# Designing a minibinder against a Flavobacteriaceae rhodanese domain-containing protein

Target sequence: MLKNSLAQNTIDEAIEKYNSNAVEYISAIQLTKLLQKKPNIKLFDTRAKSEFNVSHLKNSIFVGYDEFQLEKIQQEIHKNDTIVVYCSVGVRSEQIGEQLQKAGYTNVYNLYGGIFDWKNSNYPIYNLQNKATDSIHAYNKKWGEFIKKGIKIYE

Starting binder: QIIFRLFLESMDFSMPRDVLIAINFLLRRFFRRQGLPPPSKEFIREFARRYRERLRGMTPEERRADVRRLAARLLGQ

Modelled complex:
């Protein structure tokens, strides 16, 4: 029995394996169009700080995964705001999105495929100096296999 | 509302993820409107699989129209 790691390790397969789909999705192309029409949506990065520091979606707000504290976020959002959560592929961000839903936020969406799919789709990512960058934190070697474009940064 | 319009504007439903995203959206809202618990992951997956088979052989325009009809049946849109 020969393992075909490339065919078995797609973003779609990871989401199918790990997610409940409890938080409704938005695709990368939908998000680009949404941002053109409503640039004031709340875009939350639910990764580790070190991942955010390498690069992130433009104008995203770092909220963290382990660092996430709803009470700190509530000062900046209203219950009816459109909130898009993202992480590497959409697994960690589903969990943060569920916490937001339980707290009464009704317009929460999870970026399908996260920043990995976003970068693979040739959409721009930015560093802490707000400059476009090709560097993307890969989380680890196994998850970094989902990244097809850019310069992978490992811890 | 705007998110659903973006499905129809930005997707041709050629990829399995397109169908999953749309079906998950429609079914969860349908069940919520009925006062029912959300559908299981397995129910959504199987519905999306069968719906992809229904769409096979359609043009992009036909697929979008079919998704619009499904949305009208489930949500009255």
């Amino acid at each position: 029995m020969l393992k075909n790691s490339l065919a078995q390790n797609t973003i779609d397969e990871a989401i199918e394996k790990y997610n409940s789909n409890a938080v409704e999705y938005i695709s990368a192309i939908q998000l680009t169009k949404l941002l053109q029409k409503k640039p004031n949506i709340k875009l939350f990065d639910t990764r580790a700080k070190s991942e955010f520091n390498v690069s992130h979606l433009k104008n995203s707000i770092f909220v963290g995964y382990d660092e996430f504290q709803l009470e700190k976020i509530q000062q900046e959002i209203h219950k009816n705001d459109t909130i898009v959560v993202y992480c590497s592929v959409g697994v960690r961000s589903e969990q943060i999105g569920e916490q937001l839903q339980k707290a009464g936020y009704t317009n929460v969406y999870n970026l399908y495929g996260g920043i990995f799919d976003w970068k693979n789709s040739n959409y721009p990512i930015y560093n802490l100096q707000n400059k476009a960058t090709d560097s993307i934190h890969a989380y680890n070697k196994k998850w970094g296999e989902f990244i097809k474009k850019g310069i992978k940064i490992y811890e | 509302q705007i998110i659903f319009r973006l499905f129809l504007e930005s997707m041709d439903f050629s990829m399995p993820r397109d169908v999953l995203i749309a079906i998950n959206f429609l079914l969860r809202r349908f069940f919520r409107r009925q006062g029912l618990p959300p559908p299981s992951k397995e129910f959504i997956r199987e519905f999306a699989r069968r719906y992809r088979e229904r769409l096979r052989g359609m043009t992009p325009e036909e697929r979008r129209a079919d998704v619009r009809r499904l949305a009208a049946r489930l949500l009255g849109q």

All structures and outcomes here were computed rather than measured, so every judgment about binding is a prediction.

## Step 1: Arg5Glu and Arg45Gly

This pair scored above the starting design and became the reference. Position 5, in binder helix 1, made no lasting contact as either residue. In helix 3, glycine gave up the salt bridge from Arg45 to target Glu16. That bridge was evidently dispensable, but the contacts did not explain the gain.

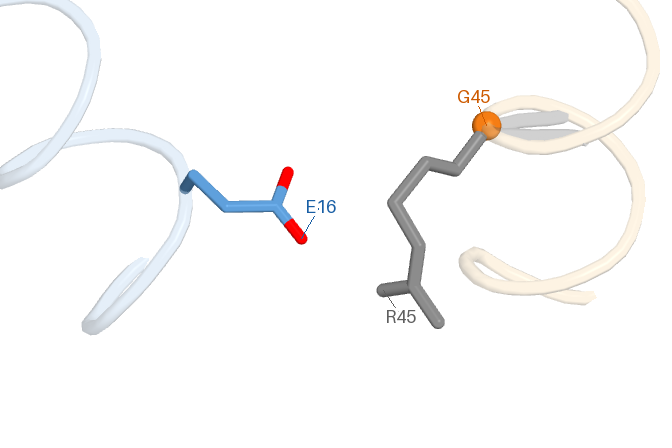
Arg45Gly near target Glu16, with the old side chain gray, the new orange and target residues blue. In every panel, a dashed line is a polar contact in that particular model; the text counts only contacts that most of the models share.

## Step 2: Leu6Ile, Arg17Glu and Phe25Met

The variant scored far below the reference, and no reliable pose was predicted. In the reference, Leu6 lay against the target helix bearing Leu34, and Phe25 against target Glu24. Arg17, in binder helix 2, formed salt bridges with target Asp12 and Asp117. Glutamate there would bring negative charge to an already acidic site.

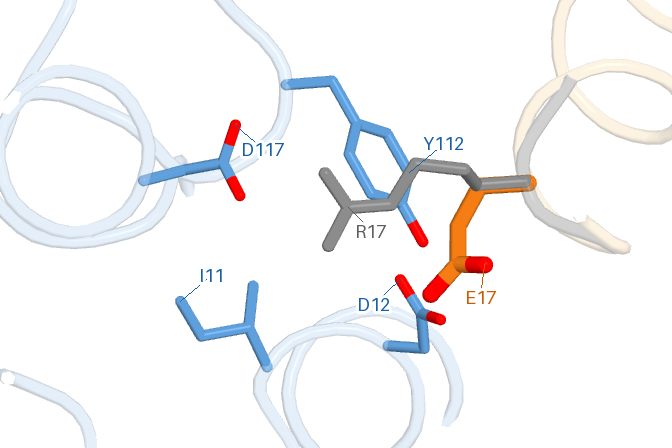
Arg17Glu, overlaid on the earlier pose, with target Ile11, Asp12, Tyr112 and Asp117.

## Step 3: Leu6Ile and Phe25Met

Without Arg17Glu, these substitutions scored level with the reference and were not kept. Ile6 preserved leucine's packing on target Gln30, Lys33 and Leu34 and also reached Lys37, while Met25 still rested on target Glu24. The comparison singled out the charge reversal at position 17 as the damaging change in step 2.

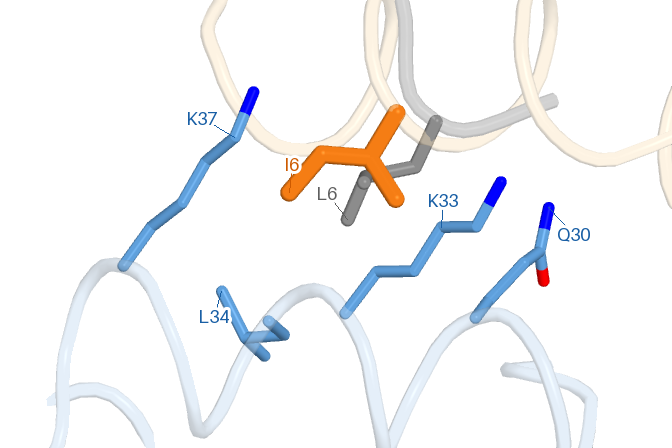
Leu6Ile with target Gln30, Lys33, Leu34 and Lys37.

## Step 4: Phe7Ala, Ser10Thr and Met11Ser

Together these scored above the reference and replaced it, so later variants carried them along with the step 1 pair. Phe7, in helix 1, and Met11, in the following loop, had both leaned on target Gln30; alanine only grazed it and serine made no stable contact. Thr10 kept serine's contact with target Ile29 but not Lys33, and binder Ile2 gained packing on target Leu34. Smaller side chains may have let the helix settle better, though no substitution could be credited individually.

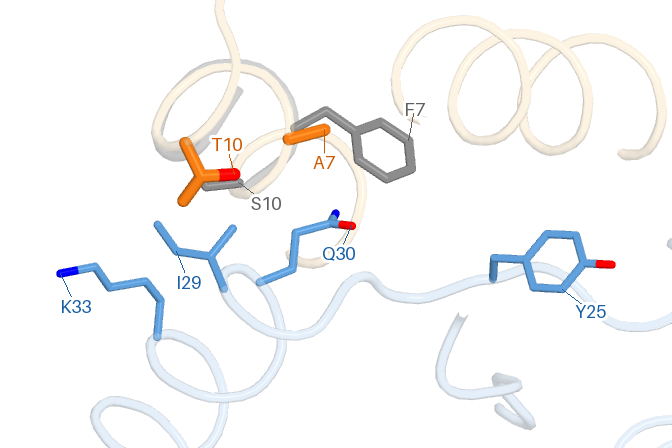
Ser10Thr and Phe7Ala with target Tyr25, Ile29, Gln30 and Lys33.

## Step 5: Gln1Glu and Leu6Arg

The result fell far below the reference. The binder's first residue brushed target Tyr109 before and after. Arg6, however, lost leucine's packing on target Gln30, Lys33 and Leu34 and placed a positive charge near Lys37. Repulsion and lost hydrophobic contact were the likely costs.

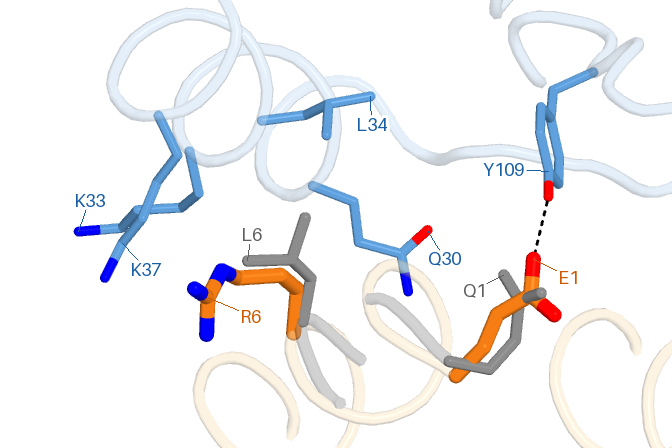
Leu6Arg and Gln1Glu with target Gln30, Lys33, Leu34, Lys37 and Tyr109.

## Step 6: Ile3Met, Leu6Ile and Arg63Gln

This combination scored on a par with the reference, which was retained. In helix 1, Met3 kept isoleucine's packing on target Leu34 and Tyr109 and added Ile26, though the backbone hydrogen bond to Gln30 disappeared. Ile6 reproduced leucine's contacts, and position 63, in helix 4, had no persistent partner. The patch appeared to accept these conservative hydrophobic exchanges.

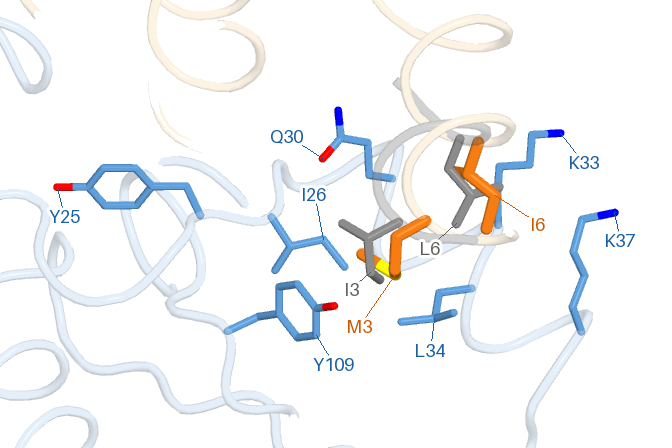
Leu6Ile and Ile3Met with target Ile26, Gln30, Leu34, Lys37 and Tyr109.

## Step 7: Arg17Gln, Arg28Ile and Arg29His

Replacing these helix 2 arginines put the design far below the reference. Gln17 still packed on target Tyr112 but lost the Asp12 and Asp117 salt bridges and a hydrogen bond to Gln8. Ile28 could not supply arginine's hydrogen bond to the target Asn21 backbone. His29 exchanged a salt bridge with target Glu24 for a hydrogen bond and no longer bonded to Tyr109. Losing positive charge opposite acidic residues probably mattered, although the effects were not separated.

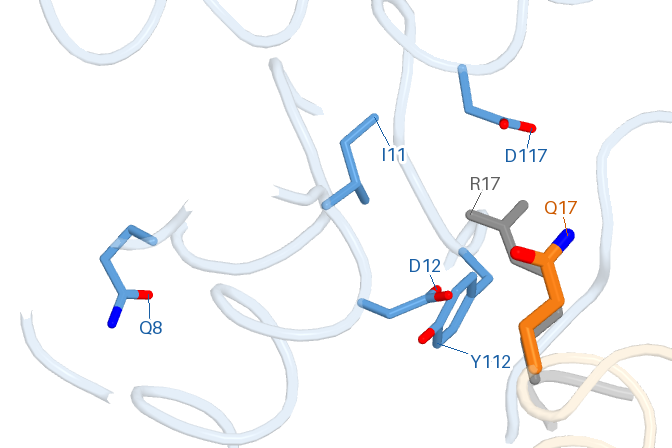
Arg17Gln with target Gln8, Ile11, Asp12, Tyr112 and Asp117.

## Step 8: Gln1Leu, Met15Tyr and Leu20Gln

These substitutions scored below the reference. Leu1 lost a faint contact with target Tyr109, and loop position 15 had no regular partner either way. In helix 2, Gln20 grazed target Asn21 as leucine had, but missed Tyr112. Elsewhere, binder Ile2 left target Lys37 and binder Ile3 lost its backbone hydrogen bond. These small changes offered no clear cause.

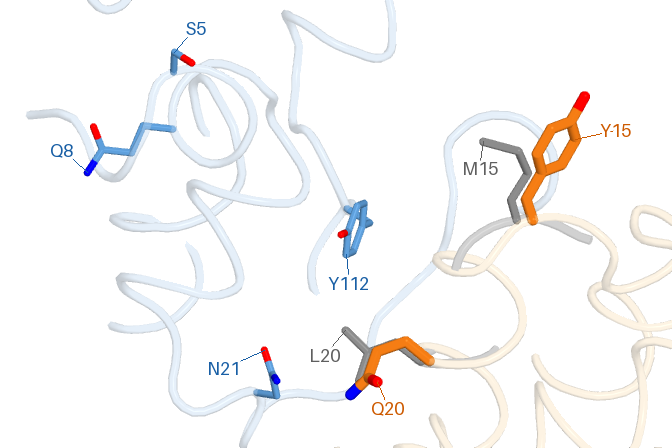
Met15Tyr and Leu20Gln with target Ser5, Gln8, Asn21 and Tyr112.

## Step 9: Ile3Arg and Leu6Gln

The pair scored far below the reference. Arg3 abandoned target Leu34 and Tyr109, while Gln6 only skimmed the surface that leucine had covered. The salt bridge from binder Glu9 to target Lys37 also vanished. Polar side chains seemed to loosen helix 1 from its largely nonpolar seat.

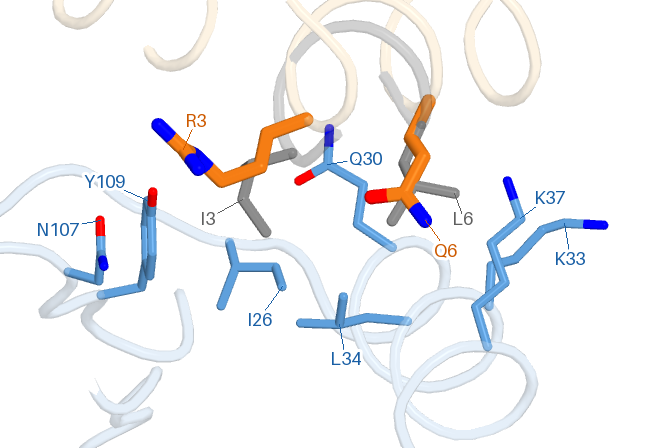
Leu6Gln and Ile3Arg with target Gln30, Lys33, Leu34, Lys37 and Tyr109.

## Step 10: Ile3Gln and Leu20Lys

This variant landed far below the reference. Gln3 hydrogen-bonded to target Gln30 and the Tyr25 backbone and stayed against Tyr109, but lost Leu34. Lys20 traded leucine's light contacts for a salt bridge with target Glu16. Exposed polar bonds compete with water, and these may not have repaid the lost hydrophobic packing.

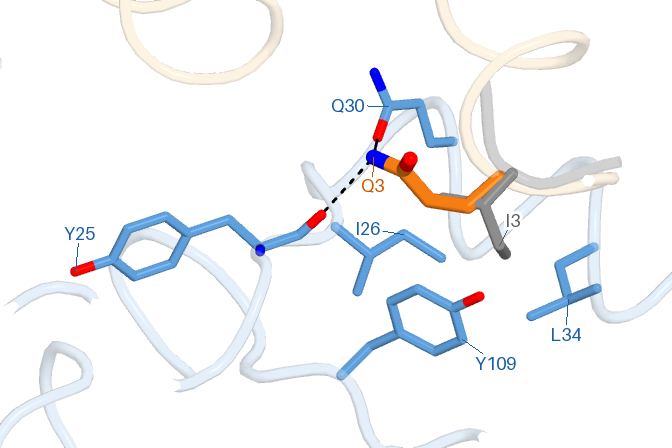
Ile3Gln with target Tyr25, Ile26, Gln30, Leu34 and Tyr109.

## Step 11: Leu6Tyr, Arg17Phe and Arg29Asp

The design scored far below the reference, with no dependable pose. Tyrosine added bulk where Leu6 had fitted against the target helix, phenylalanine removed the charge paired with target Asp12 and Asp117, and aspartate would have faced target Glu24 with a like charge. Any of these could have contributed.

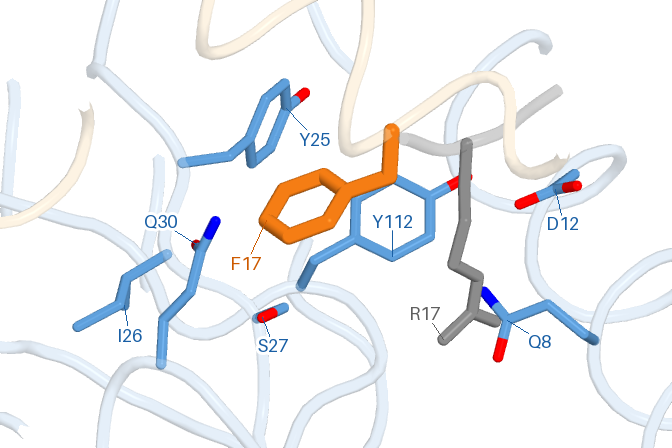
Arg17Phe with target Gln8, Asp12, Tyr25 and Tyr112.

## Step 12: Arg17Leu and Leu20Ile

These helix 2 substitutions scored far below the reference and left the pose uncertain. Leu20 had been only marginally in contact with the target, whereas Arg17 had bridged its Asp12 and Asp117. Leucine cannot pair with carboxylates, making Arg17Leu the likelier cause.

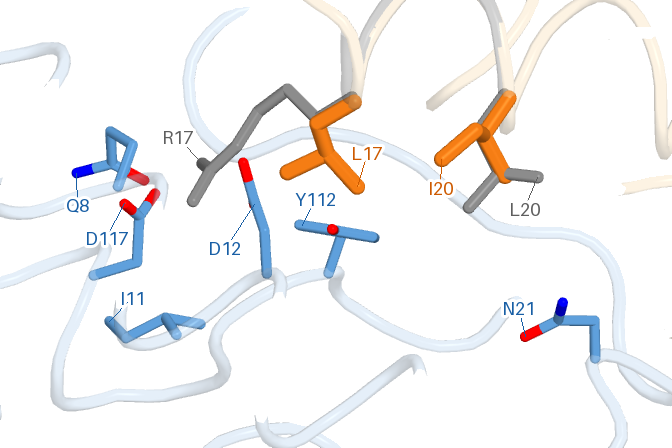
Arg17Leu and Leu20Ile, overlaid on the earlier pose, with target Asp12, Asn21, Tyr112 and Asp117.

## Step 13: Ala7His and Arg29Leu

The outcome was below the reference. His7 packed on target Gln30 more fully than alanine had. Leu29, however, lost arginine's salt bridge to target Glu24 and hydrogen bond to Tyr109, and formed nothing in their place. A nonpolar side chain appeared poorly matched to these polar partners.

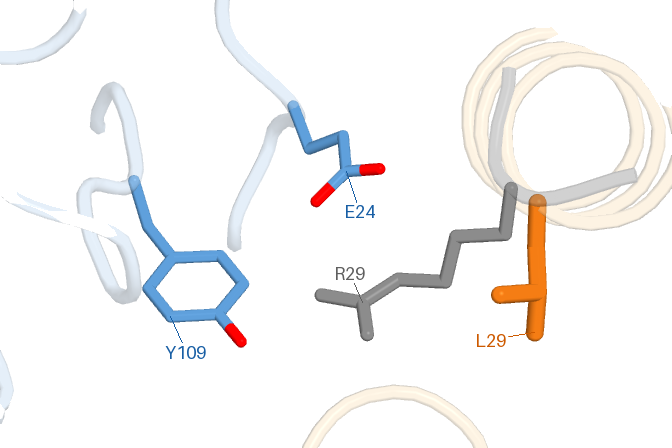
Arg29Leu with target Glu24 and Tyr109.

## Step 14: Phe25Tyr and Lys41Trp

Together these fell far below the reference. Tyr25, in helix 2, largely withdrew from target Glu24. In helix 3, Trp41 spread over target Ile15, Glu16, Asn21, Tyr25 and Tyr112, but lost lysine's hydrogen bonds to the Glu16 and Asn19 backbone. Binder Ile2 and Ile3 also left target Leu34, suggesting that the added bulk shifted the binder.

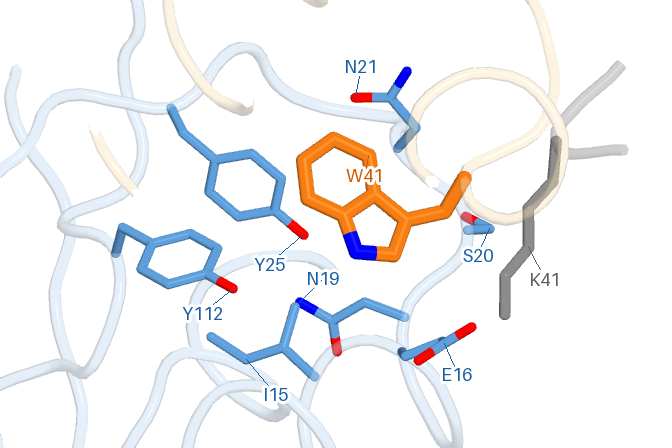
Lys41Trp with target Ile15, Glu16, Asn19, Asn21, Tyr25 and Tyr112.

## Step 15: Gln1Asn, Ile3Met and Ala7His

The variant scored about even with the reference and was not adopted. Asn1 lost the slight touch on target Tyr109, Met3 kept isoleucine's contacts and added target Ile26, and His7 packed on target Gln30. Since histidine was tolerated here, Arg29Leu became the more probable cause of the decline in step 13.

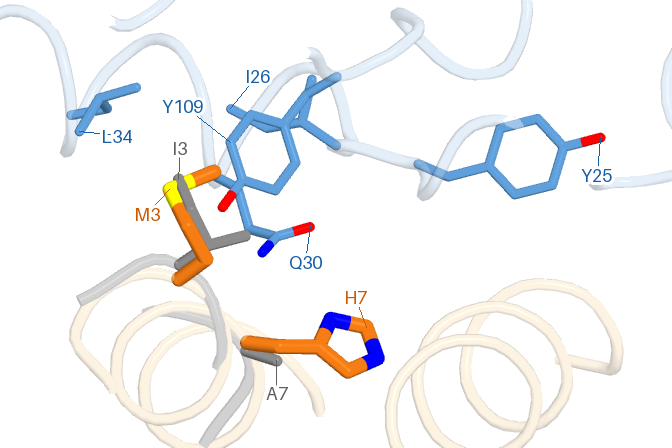
Ile3Met and Ala7His with target Tyr25, Ile26, Gln30, Leu34 and Tyr109.

## Step 16: Glu9Arg and Arg29Ile

This pair scored below the reference. In helix 1, Arg9 turned a salt bridge with target Lys37 into an encounter between like charges. Isoleucine at binder position 29, like leucine earlier, engaged neither target Glu24 nor Tyr109. Both substitutions broke complementary charge pairs, so either could explain the decline.

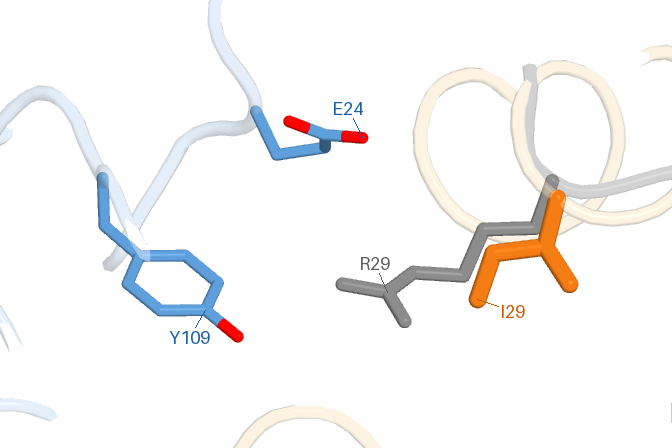
Arg29Ile with target Glu24 and Tyr109.

## Step 17: Ile3Val, Leu6Phe and Lys41Arg

The set scored far below the reference. The shorter Val3 touched target Ile26 and Tyr109 but missed Leu34, and Phe6 lost target Lys37. Arg41 kept lysine's backbone hydrogen bonds and added one to target Lys17, while its packing moved to Ser20. Binder Glu9 also lost its salt bridge. A poorer fit along helix 1 was plausible, but Lys41Arg could not be excluded.

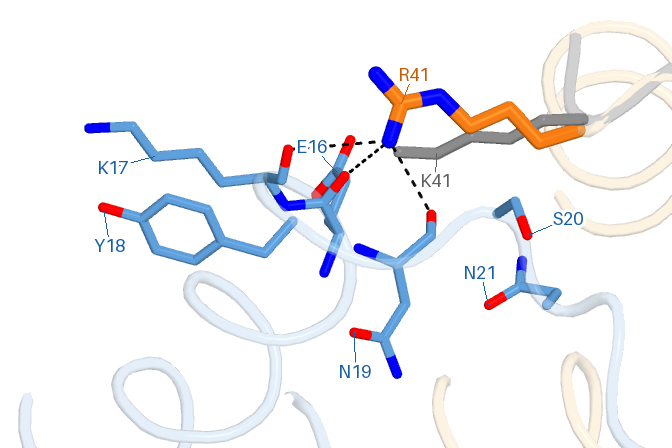
Lys41Arg with target Glu16, Lys17, Tyr18, Asn19, Ser20 and Asn21.

## What the target wants from a binder

The best design was the step 4 reference, which carried Arg5Glu, Phe7Ala, Ser10Thr, Met11Ser and Arg45Gly. It scored above the start and had a confidently predicted interface.

Final binder: QIIFELALETSDFSMPRDVLIAINFLLRRFFRRQGLPPPSKEFIGEFARRYRERLRGMTPEERRADVRRLAARLLGQ

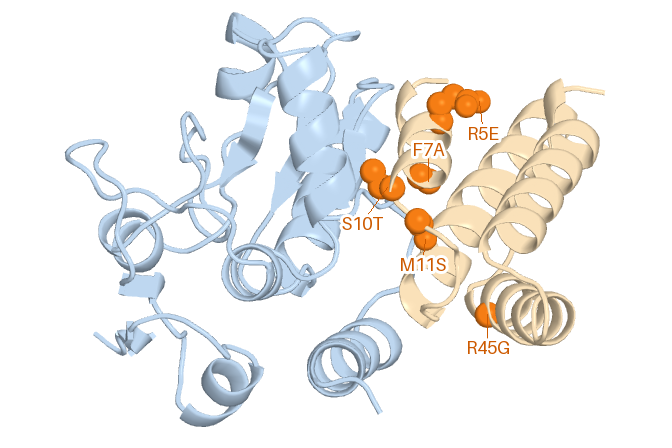
The final complex, with the target pale blue, the binder pale orange and side chains differing from the start as orange spheres.

The predictions favored matched charges on binder helix 2. The best-supported requirement was Arg17, opposite target Asp12 and Asp117, since every variant lacking it scored far lower. Arg29, opposite target Glu24 and Tyr109, also appeared important. The modelled interface drew further support from binder Ile21 on target Tyr25 and Tyr112, Arg32 on target Glu24, and Asn24, Arg28 and Lys41 on the target backbone.

On helix 1, the predictions favored medium-sized hydrophobic side chains around target Leu34: isoleucine or methionine at position 3, and leucine or isoleucine at position 6. Acidic Glu9 complemented target Lys37, and small residues sufficed at positions 7, 10 and 11.

The changes to avoid, mostly inferred from combined substitutions, were polar residues at position 3 or 6, shortening at 3, aromatic bulk at 6 or 41, positive charge near target Lys37, and loss of Arg17 or Arg29. Extra contacts alone did not ensure stronger predicted binding.